How does a protein grip a greasy helix studded with positive charges? That is the problem posed by this site on a bacterial Rieske domain-containing protein, where aromatic and aliphatic side chains mingle with lysine and arginine, and charged strands and loops lie nearby. All structures and binding effects described here come from computation, and none has been measured.

The target sequence: MLTLLKQIFLFPYLFMKGRFMKTSGTLDNLKNNTGKIVEIEGKKVAVYKNEKGEILKLSPICPHLGCIVEWEDKNKNWLCPCHKSAFNKEGKYISGPAKSDLPQI

The starting binder, a 77-residue minibinder: QSLIEEGYRVLKELLRHASKDPEVTEIIEKMFELMDEYEEREKELKKRRNPEAARELMRDMEFMVRMMRSLLRILMQ

The predicted pose of the binder on its target:
Amino acid sequence: MLTLLKQIFLFPYLFMKGRFMKTSGTLDNLKNNTGKIVEIEGKKVAVYKNEKGEILKLSPICPHLGCIVEWEDKNKNWLCPCHKSAFNKEGKYISGPAKSDLPQI
Amino acid sequence: QSLIEEGYRVLKELLRHASKDPEVTEIIEKMFELMDEYEEREKELKKRRNPEAARELMRDMEFMVRMMRSLLRILMQ
Repeated sequence: MLTLLKQIFLFPYLFMKGRFMKTSGTLDNLKNNTGKIVEIEGKKVAVYKNEKGEILKLSPICPHLGCIVEWEDKNKNWLCPCHKSAFNKEGKYISGPAKSDLPQI
Repeated sequence: QSLIEEGYRVLKELLRHASKDPEVTEIIEKMFELMDEYEEREKELKKRRNPEAARELMRDMEFMVRMMRSLLRILMQ
């Protein structure tokens, strides 16, 4: 069970982690039907590669409070670690407090 | 420069005031690690002469320092 104090600290930590932690992600070796957070020109980008090998670029910024989303390969979704907003592989809102899409870029 | 120093200063204060809560202490220690990551990324962006990305990263750090100060106020209650 998370205490209220731990929850108050967890959000800033997850926000920092998403923004400052270096990603190992590159477009090299990205499998079809897979998403990944990559860095392009110093900025993080959510990239989905479809079944035909076509690349879709999305803003990785959760519309709720600005945490960086992560790829959940099990469900083929983007998931915000801060409050669990979920978006489909194309960035369309599914559930959670974000209540709007990840924009294409 | 003063932003990075302020970030470490606030984290040190957070750690000092969090002594009774091991879960909060662990999170603060992980925030120290993220400050190291920020410094490395800032240096890399400056070396590559990518000023827009460096400014965006700095704005994220400014927001983080404000959040960490708010956390400190909570701990000091």

The binder meets the target mainly through its second and third helices. Each mutant is built on, and compared with, the best design so far, called the template. Residues belong to the binder unless identified as the target's.

Problem: L14M/K30D/A53S/L71Y, good idea or bad idea for binding?

Solution: Bad idea; predicted binding drops. Y71 keeps leucine's contacts with target I8, F9 and P12 and adds a hydrogen bond to the target I8 backbone, while S53 adds one to the target E41 backbone. M14 and D30 keep their predecessors' partners. The new bonds may not repay the cost of taking polar groups out of water.

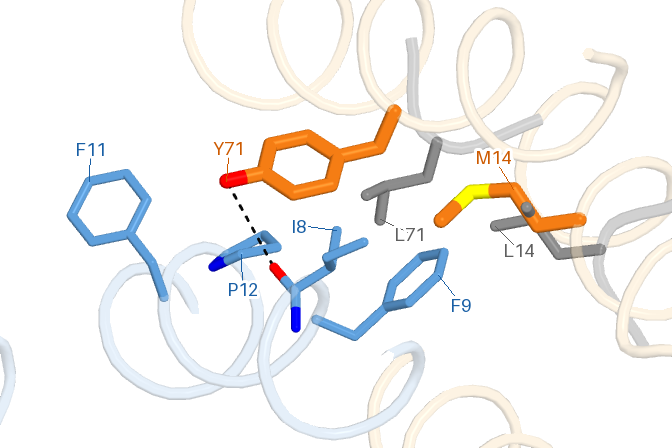
L71Y and L14M beside target I8, F9, F11 and P12, with old side chains gray, new ones orange and target residues blue. Here and below, any dashes link polar atoms that lie close in one sampled model; the text follows the consensus of the predictions, so the two can differ.

Problem: Tighter or looser binding after R41Q/L75N?

Solution: Looser, by prediction. On helix 2, R41 makes a salt bridge with target E39, which neutral glutamine gives up as it turns to target F20. Near the end of helix 3, L75 covers target L5 and F9, whereas polar asparagine only grazes target L5. Either loss could be responsible.

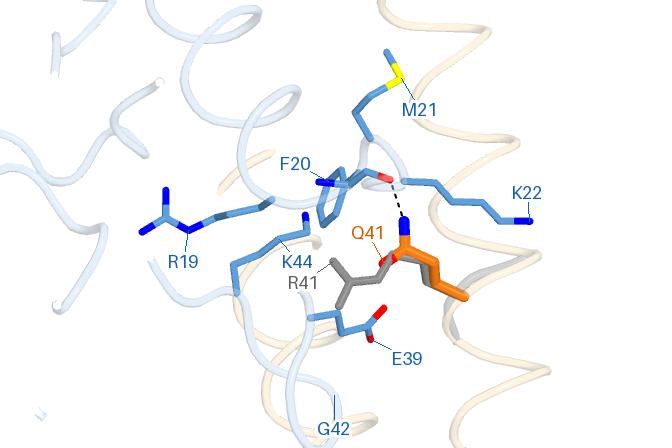
R41Q among target R19, F20, E39 and G42.

Problem: Were the binder to carry E52Q/M64L, how would it fare against the template?

Solution: Likely on par. Position 52 hardly reaches target K43 in either form. L64 stays against target M16 and F20 and trades target F15 for P12, apparently an even exchange of nonpolar contacts.

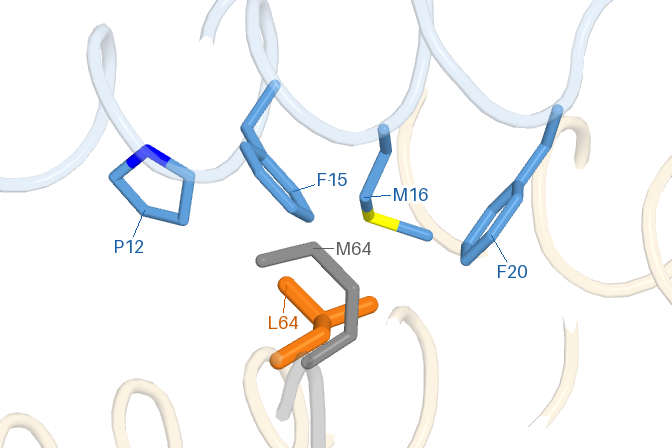
M64L with target P12, F15, M16 and F20.

Problem: Is E23A/M31Q/E37F/R41Y a good idea or a bad one?

Solution: A very bad one, with far weaker predicted binding and no reliable placement on the target. The changes remove the charges that pair E23 with target K6 and R41 with target E39. They also put a polar amide where M31 lies against target P12, Y13 and M16, and a ring where E37 meets target M21. Blame cannot be divided among them.

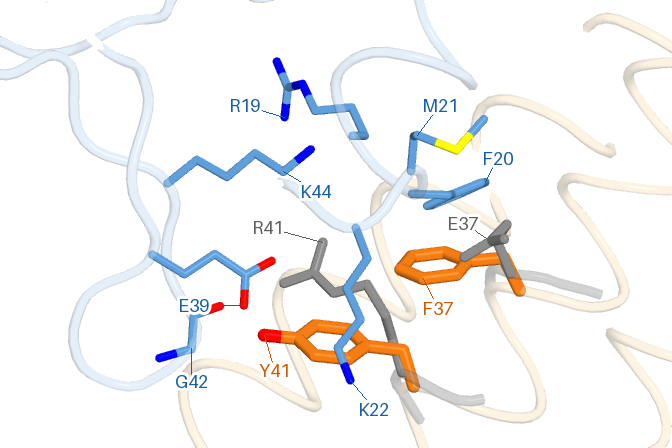
R41Y and E37F, laid onto the template's pose, near target F20, M21 and E39.

Problem: Does M31V/L71V tighten binding or loosen it?

Solution: It loosens predicted binding greatly. V31 keeps target Y13 but loses target P12 and M16, and V71 also falls short of target P12. Valine is hydrophobic but short, so together the changes probably leave the middle of the interface underfilled.

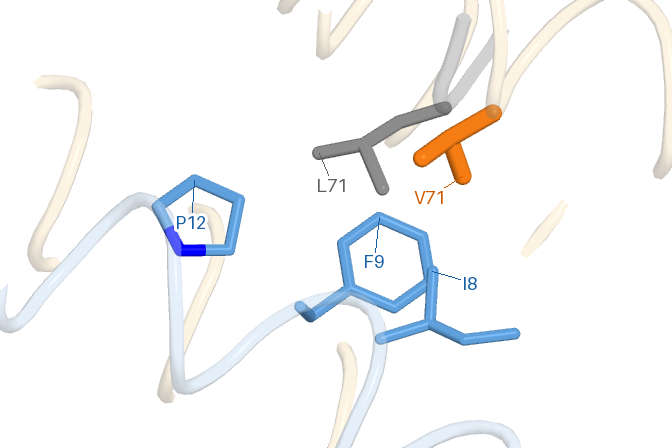
L71V facing target I8, F9 and P12.

Problem: How would a binder with L71I/L75Y compare with the template?

Solution: Probably about level. I71 loses target P12 and Y75 loses target L5, but both still cover target F9. Since I71 and V71 have the same partners, this hints that M31V matters more in the previous mutant, though no mutant tests it alone.

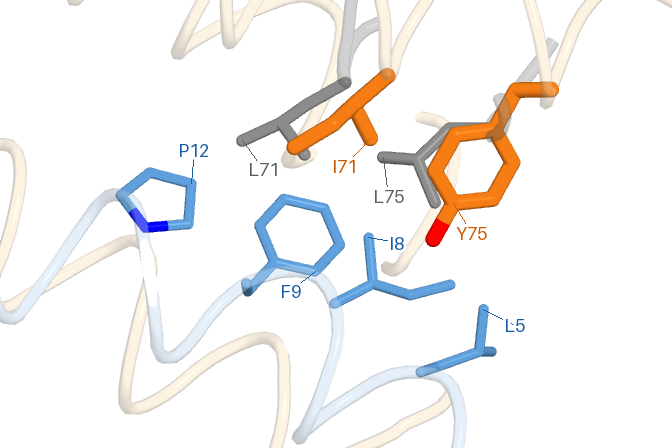
L71I and L75Y with target L5, I8, F9 and P12.

Problem: What about I27L/N50L, good idea or bad?

Solution: Good idea; predicted affinity rises, and this becomes the template. On helix 2, L27 keeps isoleucine's hold on target F9 and Y13 and also reaches target K6 and L10. Leucine branches farther from the backbone, which may suit this broad patch. In the loop after that helix, L50 swaps a hydrogen bond to the target E41 backbone for packing against that residue. Either change could supply the gain.

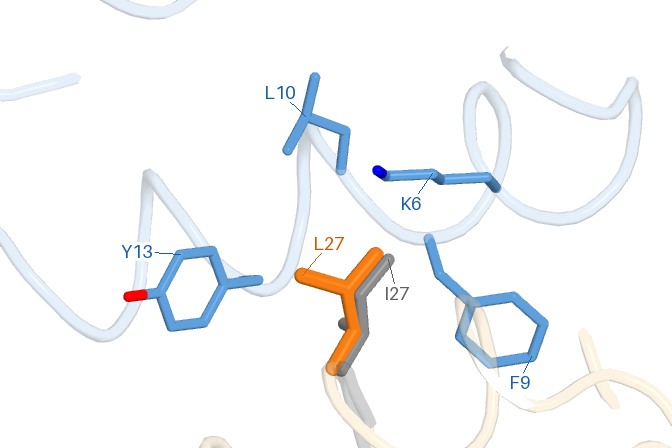
I27L amid target K6, F9, L10 and Y13.

Problem: Tighter or looser with V24M/M61F?

Solution: Much looser, the prediction says. M24 still touches target L5, K6 and F9, and F61 still touches target F20. Elsewhere L27 loses target L10 and M35 loses target M16. The larger side chains may nudge the helices out of position, but the contacts explain little of so large a drop.

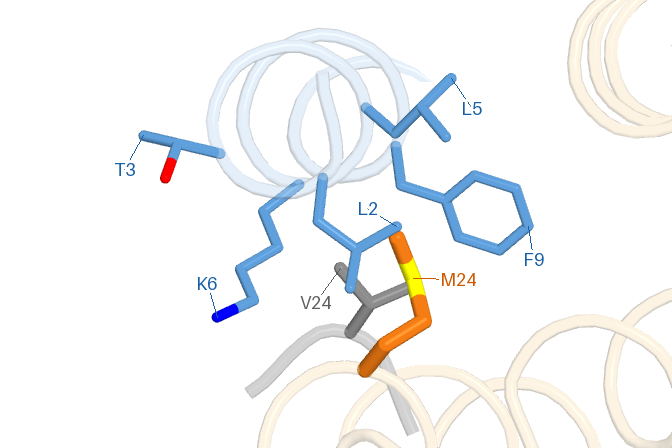
V24M next to target L5, K6 and F9.

Problem: If the binder carried Q1N/M67V, where would it stand against the template?

Solution: Likely ahead, and both changes are carried forward. Position 1 has no lasting target contact either way. On helix 3, V67 keeps target F11 and lets go of target P12, while F63 gains target F11. A shorter side chain may make room for that neighbouring ring, though the cause is uncertain.

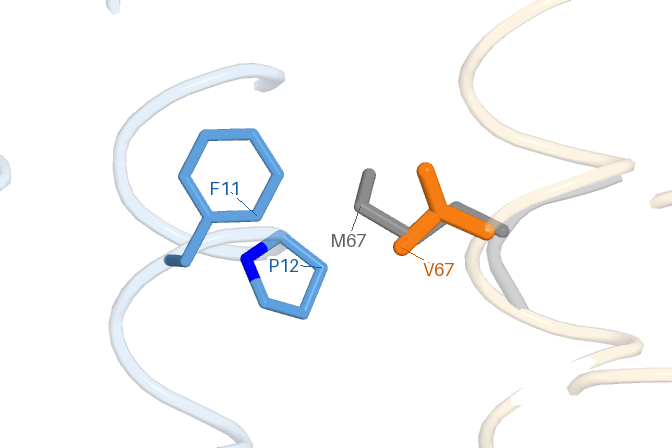
M67V beside target F11 and P12.

Problem: E23A/L27R/L34F/L45M, good idea or bad idea?

Solution: Bad idea; predicted binding collapses, and the model finds no dependable complex. Arginine brings charge to L27's seat on target F9, L10 and Y13, a plausible culprit. However, the mutant also enlarges L34, which lies among target Y13, M16, K17 and M21, and replaces the side chains touching target K6 (E23) and G42 (L45).

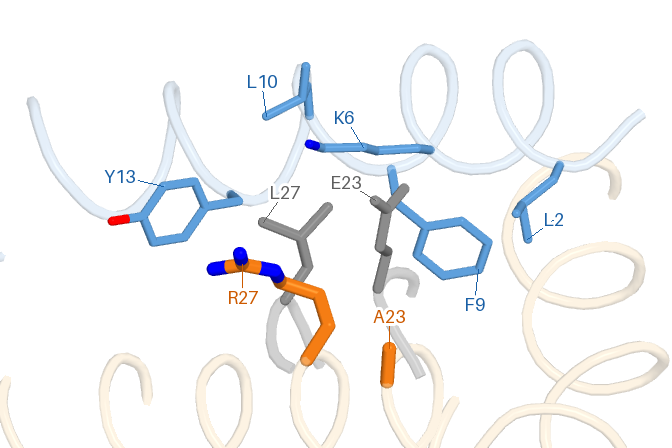
L27R and E23A, laid onto the template's pose, near target K6, F9, L10 and Y13.

Problem: Is binding tighter or looser after K12R/E42H?

Solution: Neither, really, as computed. Position 12 on helix 1 and position 42 on helix 2 make no steady contact with the target before or after, which presumably explains the indifference.

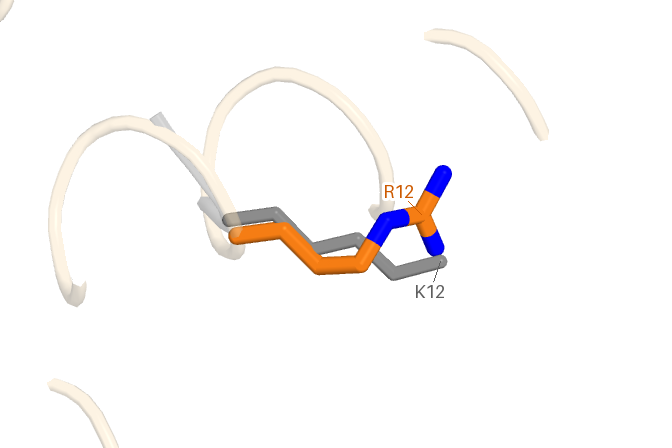
K12R, with no target residue close enough to be drawn.

Problem: How would the binder fare with L27I/E40M/R41W/L57P?

Solution: Likely far worse than the template. Positions 40 and 41 lose their salt bridges to target K22 and E39, and I27 no longer reaches target L10. P57 only brushes target F20, which leucine covers. Proline also lacks a backbone NH, so it may distort helix 3.

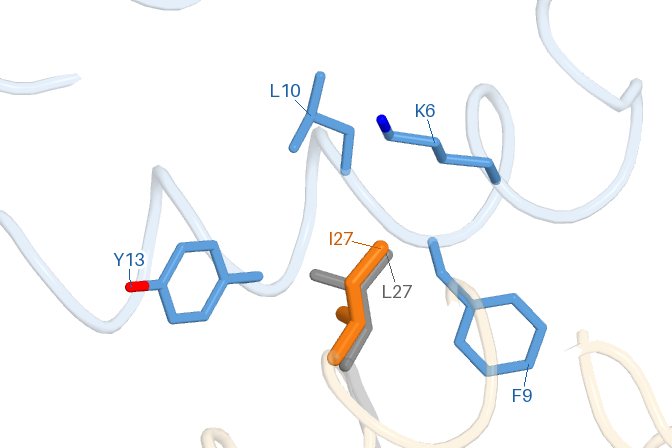
L27I with target K6, F9, L10 and Y13.

Problem: Is R48K/L57Y a good move for binding or a bad one?

Solution: A bad one, with a steep predicted fall. Lysine keeps the charge at 48 but not arginine's salt bridge to target E39, perhaps for lack of reach. Y57 leaves target F20 for target R19, hydrogen bonding to its backbone. That bond apparently cannot make up for what the pair gives away.

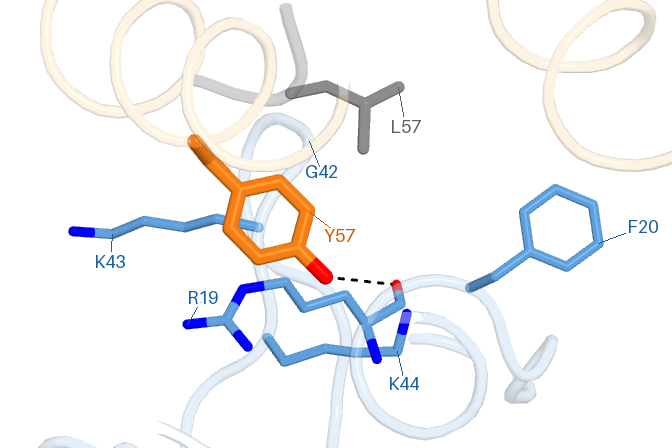
L57Y near target R19, F20 and G42.

Problem: Tighter or looser after V24L/L34I/Y38V/L71W?

Solution: Far looser in the model. L24 keeps target F9 but loses target L5 and K6, and I28 loses target F9. I34, V38 and W71 retain all their old partners, so contacts explain the drop only partly. Tryptophan may crowd target I8, F9 and P12, and the beta-branched isoleucine and valine may destabilize helix 2.

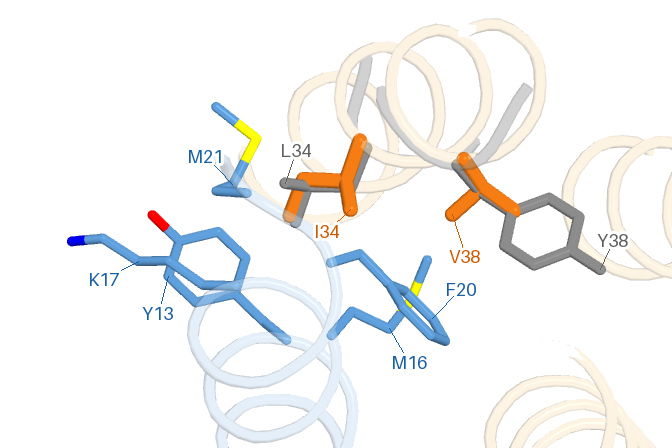
L34I and Y38V along target Y13, M16, K17, F20 and M21.

Problem: Suppose the binder carries L14D/L34T/A53L/L75P. How does it compare with the template?

Solution: Likely far worse, with no trustworthy binding mode. L14 and L75 both rest on target F9, and they become a charged residue and a helix breaker. Threonine offers less nonpolar surface than L34 to target Y13 and M16, and leucine adds bulk where A53 meets target G42 and K43. Any of these could contribute.

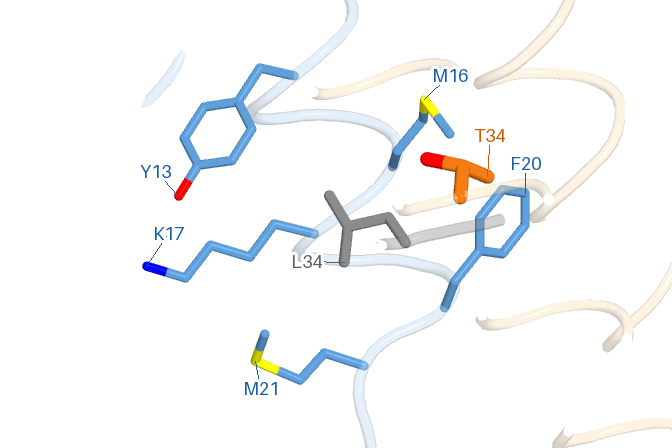
L34T, laid onto the template's pose, by target Y13, M16, K17 and M21.

Problem: L27R/M35N/E56G/L57I, good idea or bad?

Solution: Bad idea; predicted binding plunges, and the binder's placement is again unresolved. Arginine returns to the greasy patch around target F9, and polar asparagine replaces M35 against target M16. E56 scarcely meets target K43, but glycine there may loosen helix 3, just where I57 alters the side chain facing target F20.

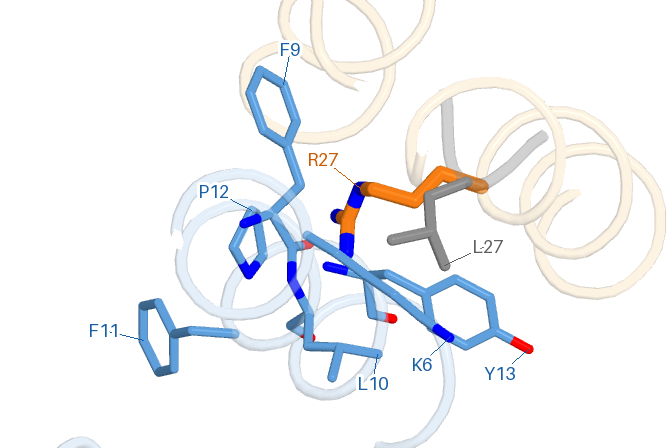
L27R, laid onto the template's pose, among target K6, F9, L10 and Y13.

Problem: Will L50E/L75K make binding tighter or looser?

Solution: Much looser is the forecast. E50 still lies against target E41, now setting acid against acid. K75 abandons leucine's contacts with target L5 and F9, probably because its charge prefers water.

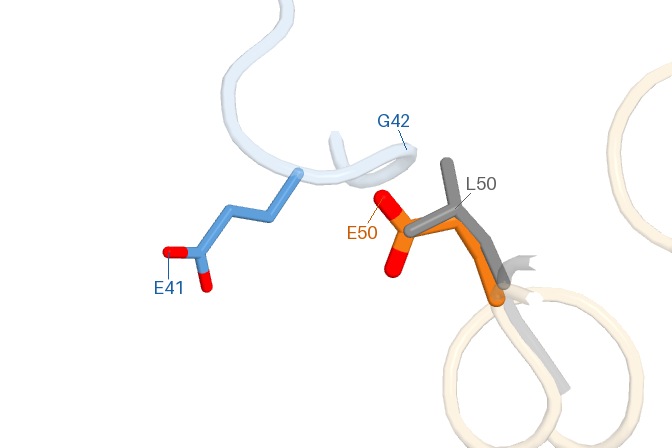
L50E beside target E41 and G42.

Problem: Were the binder to carry S19P/V24L/L45F/M64A, how would it fare?

Solution: Likely better, and the mutant becomes the template. In the loop before helix 2, P19 packs against target L2 and L5, where serine makes no stable contact. L24 touches target L5 and F9, F45 stays on target G42, and A64 keeps target F15 and M16 while releasing target P12. D21 and E56 gain salt bridges to target K6 and R19, although R48 loses its bridge to target E39. The proline's new packing is a tempting explanation, but it is not isolated. V24L also appears in a much poorer mutant above, so it alone does not decide the outcome.

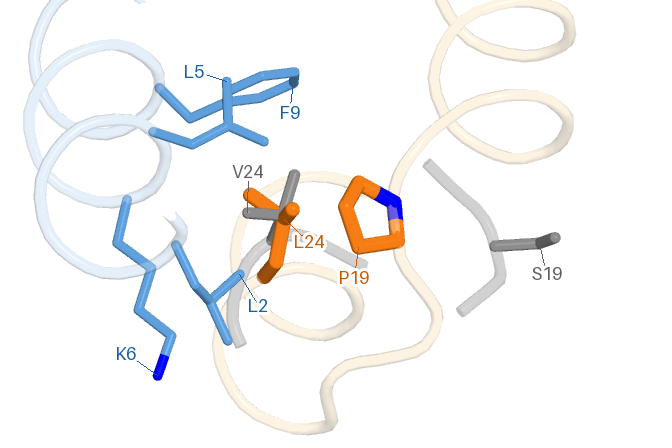
V24L and S19P with target L2, L5, K6 and F9.

Problem: K30A/V67I, good idea or bad idea for binding?

Solution: Neither, really; predicted binding holds steady and the template stays. A30 still touches target Y13, suggesting that lysine's charge matters little there. I67 meets target F11 and P12, just as valine does in this template.

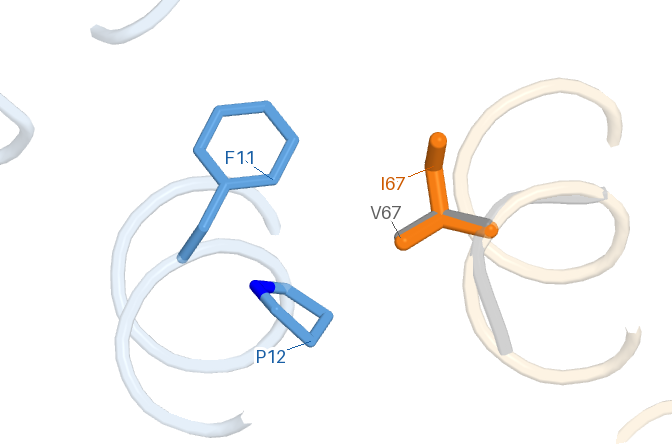
V67I against target F11 and P12.

The best design carries Q1N/S19P/V24L/I27L/L45F/N50L/M64A/M67V. It is predicted to bind far better than the starting binder, with a confidently modelled interface.

Its sequence: NSLIEEGYRVLKELLRHAPKDPELTELIEKMFELMDEYEEREKEFKKRRLPEAARELMRDMEFAVRVMRSLLRILMQ

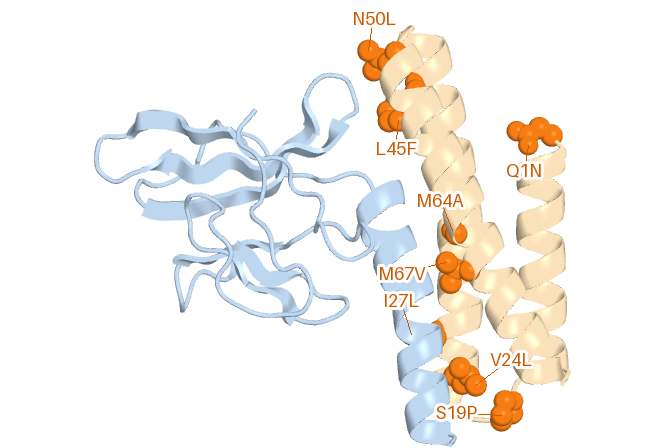
The whole final complex, with the target pale blue, the binder pale orange and side chains that differ from the start as orange spheres.

What does this target want? The predictions favor nonpolar cover along its helix. L14, L24, L27, I28, L71 and L75 surround target F9, and P19 extends that cover to target L2 and L5. M31 and L34 span target Y13 and M16, while Y38, L57 and M61 enclose target F20. Size seems to matter by position: the best design has long side chains at 31 and 34 and small ones at 64 and 67, isoleucine is tolerated at 71, and tyrosine at 75. At the rim, the predictions favor opposite charges, with D21 and E23 at target K6, E56 and D60 at target R19, and R41 at target E39.

Because the changes come in groups, the warnings are inferences. The predictions argue against charged or small polar residues at 27, 31, 34 and 75, larger rings at 61 and 71, replacing R41 or L57, an acid at 50, and proline within helix 3. They also give no support to trading hydrophobic packing for an extra hydrogen bond.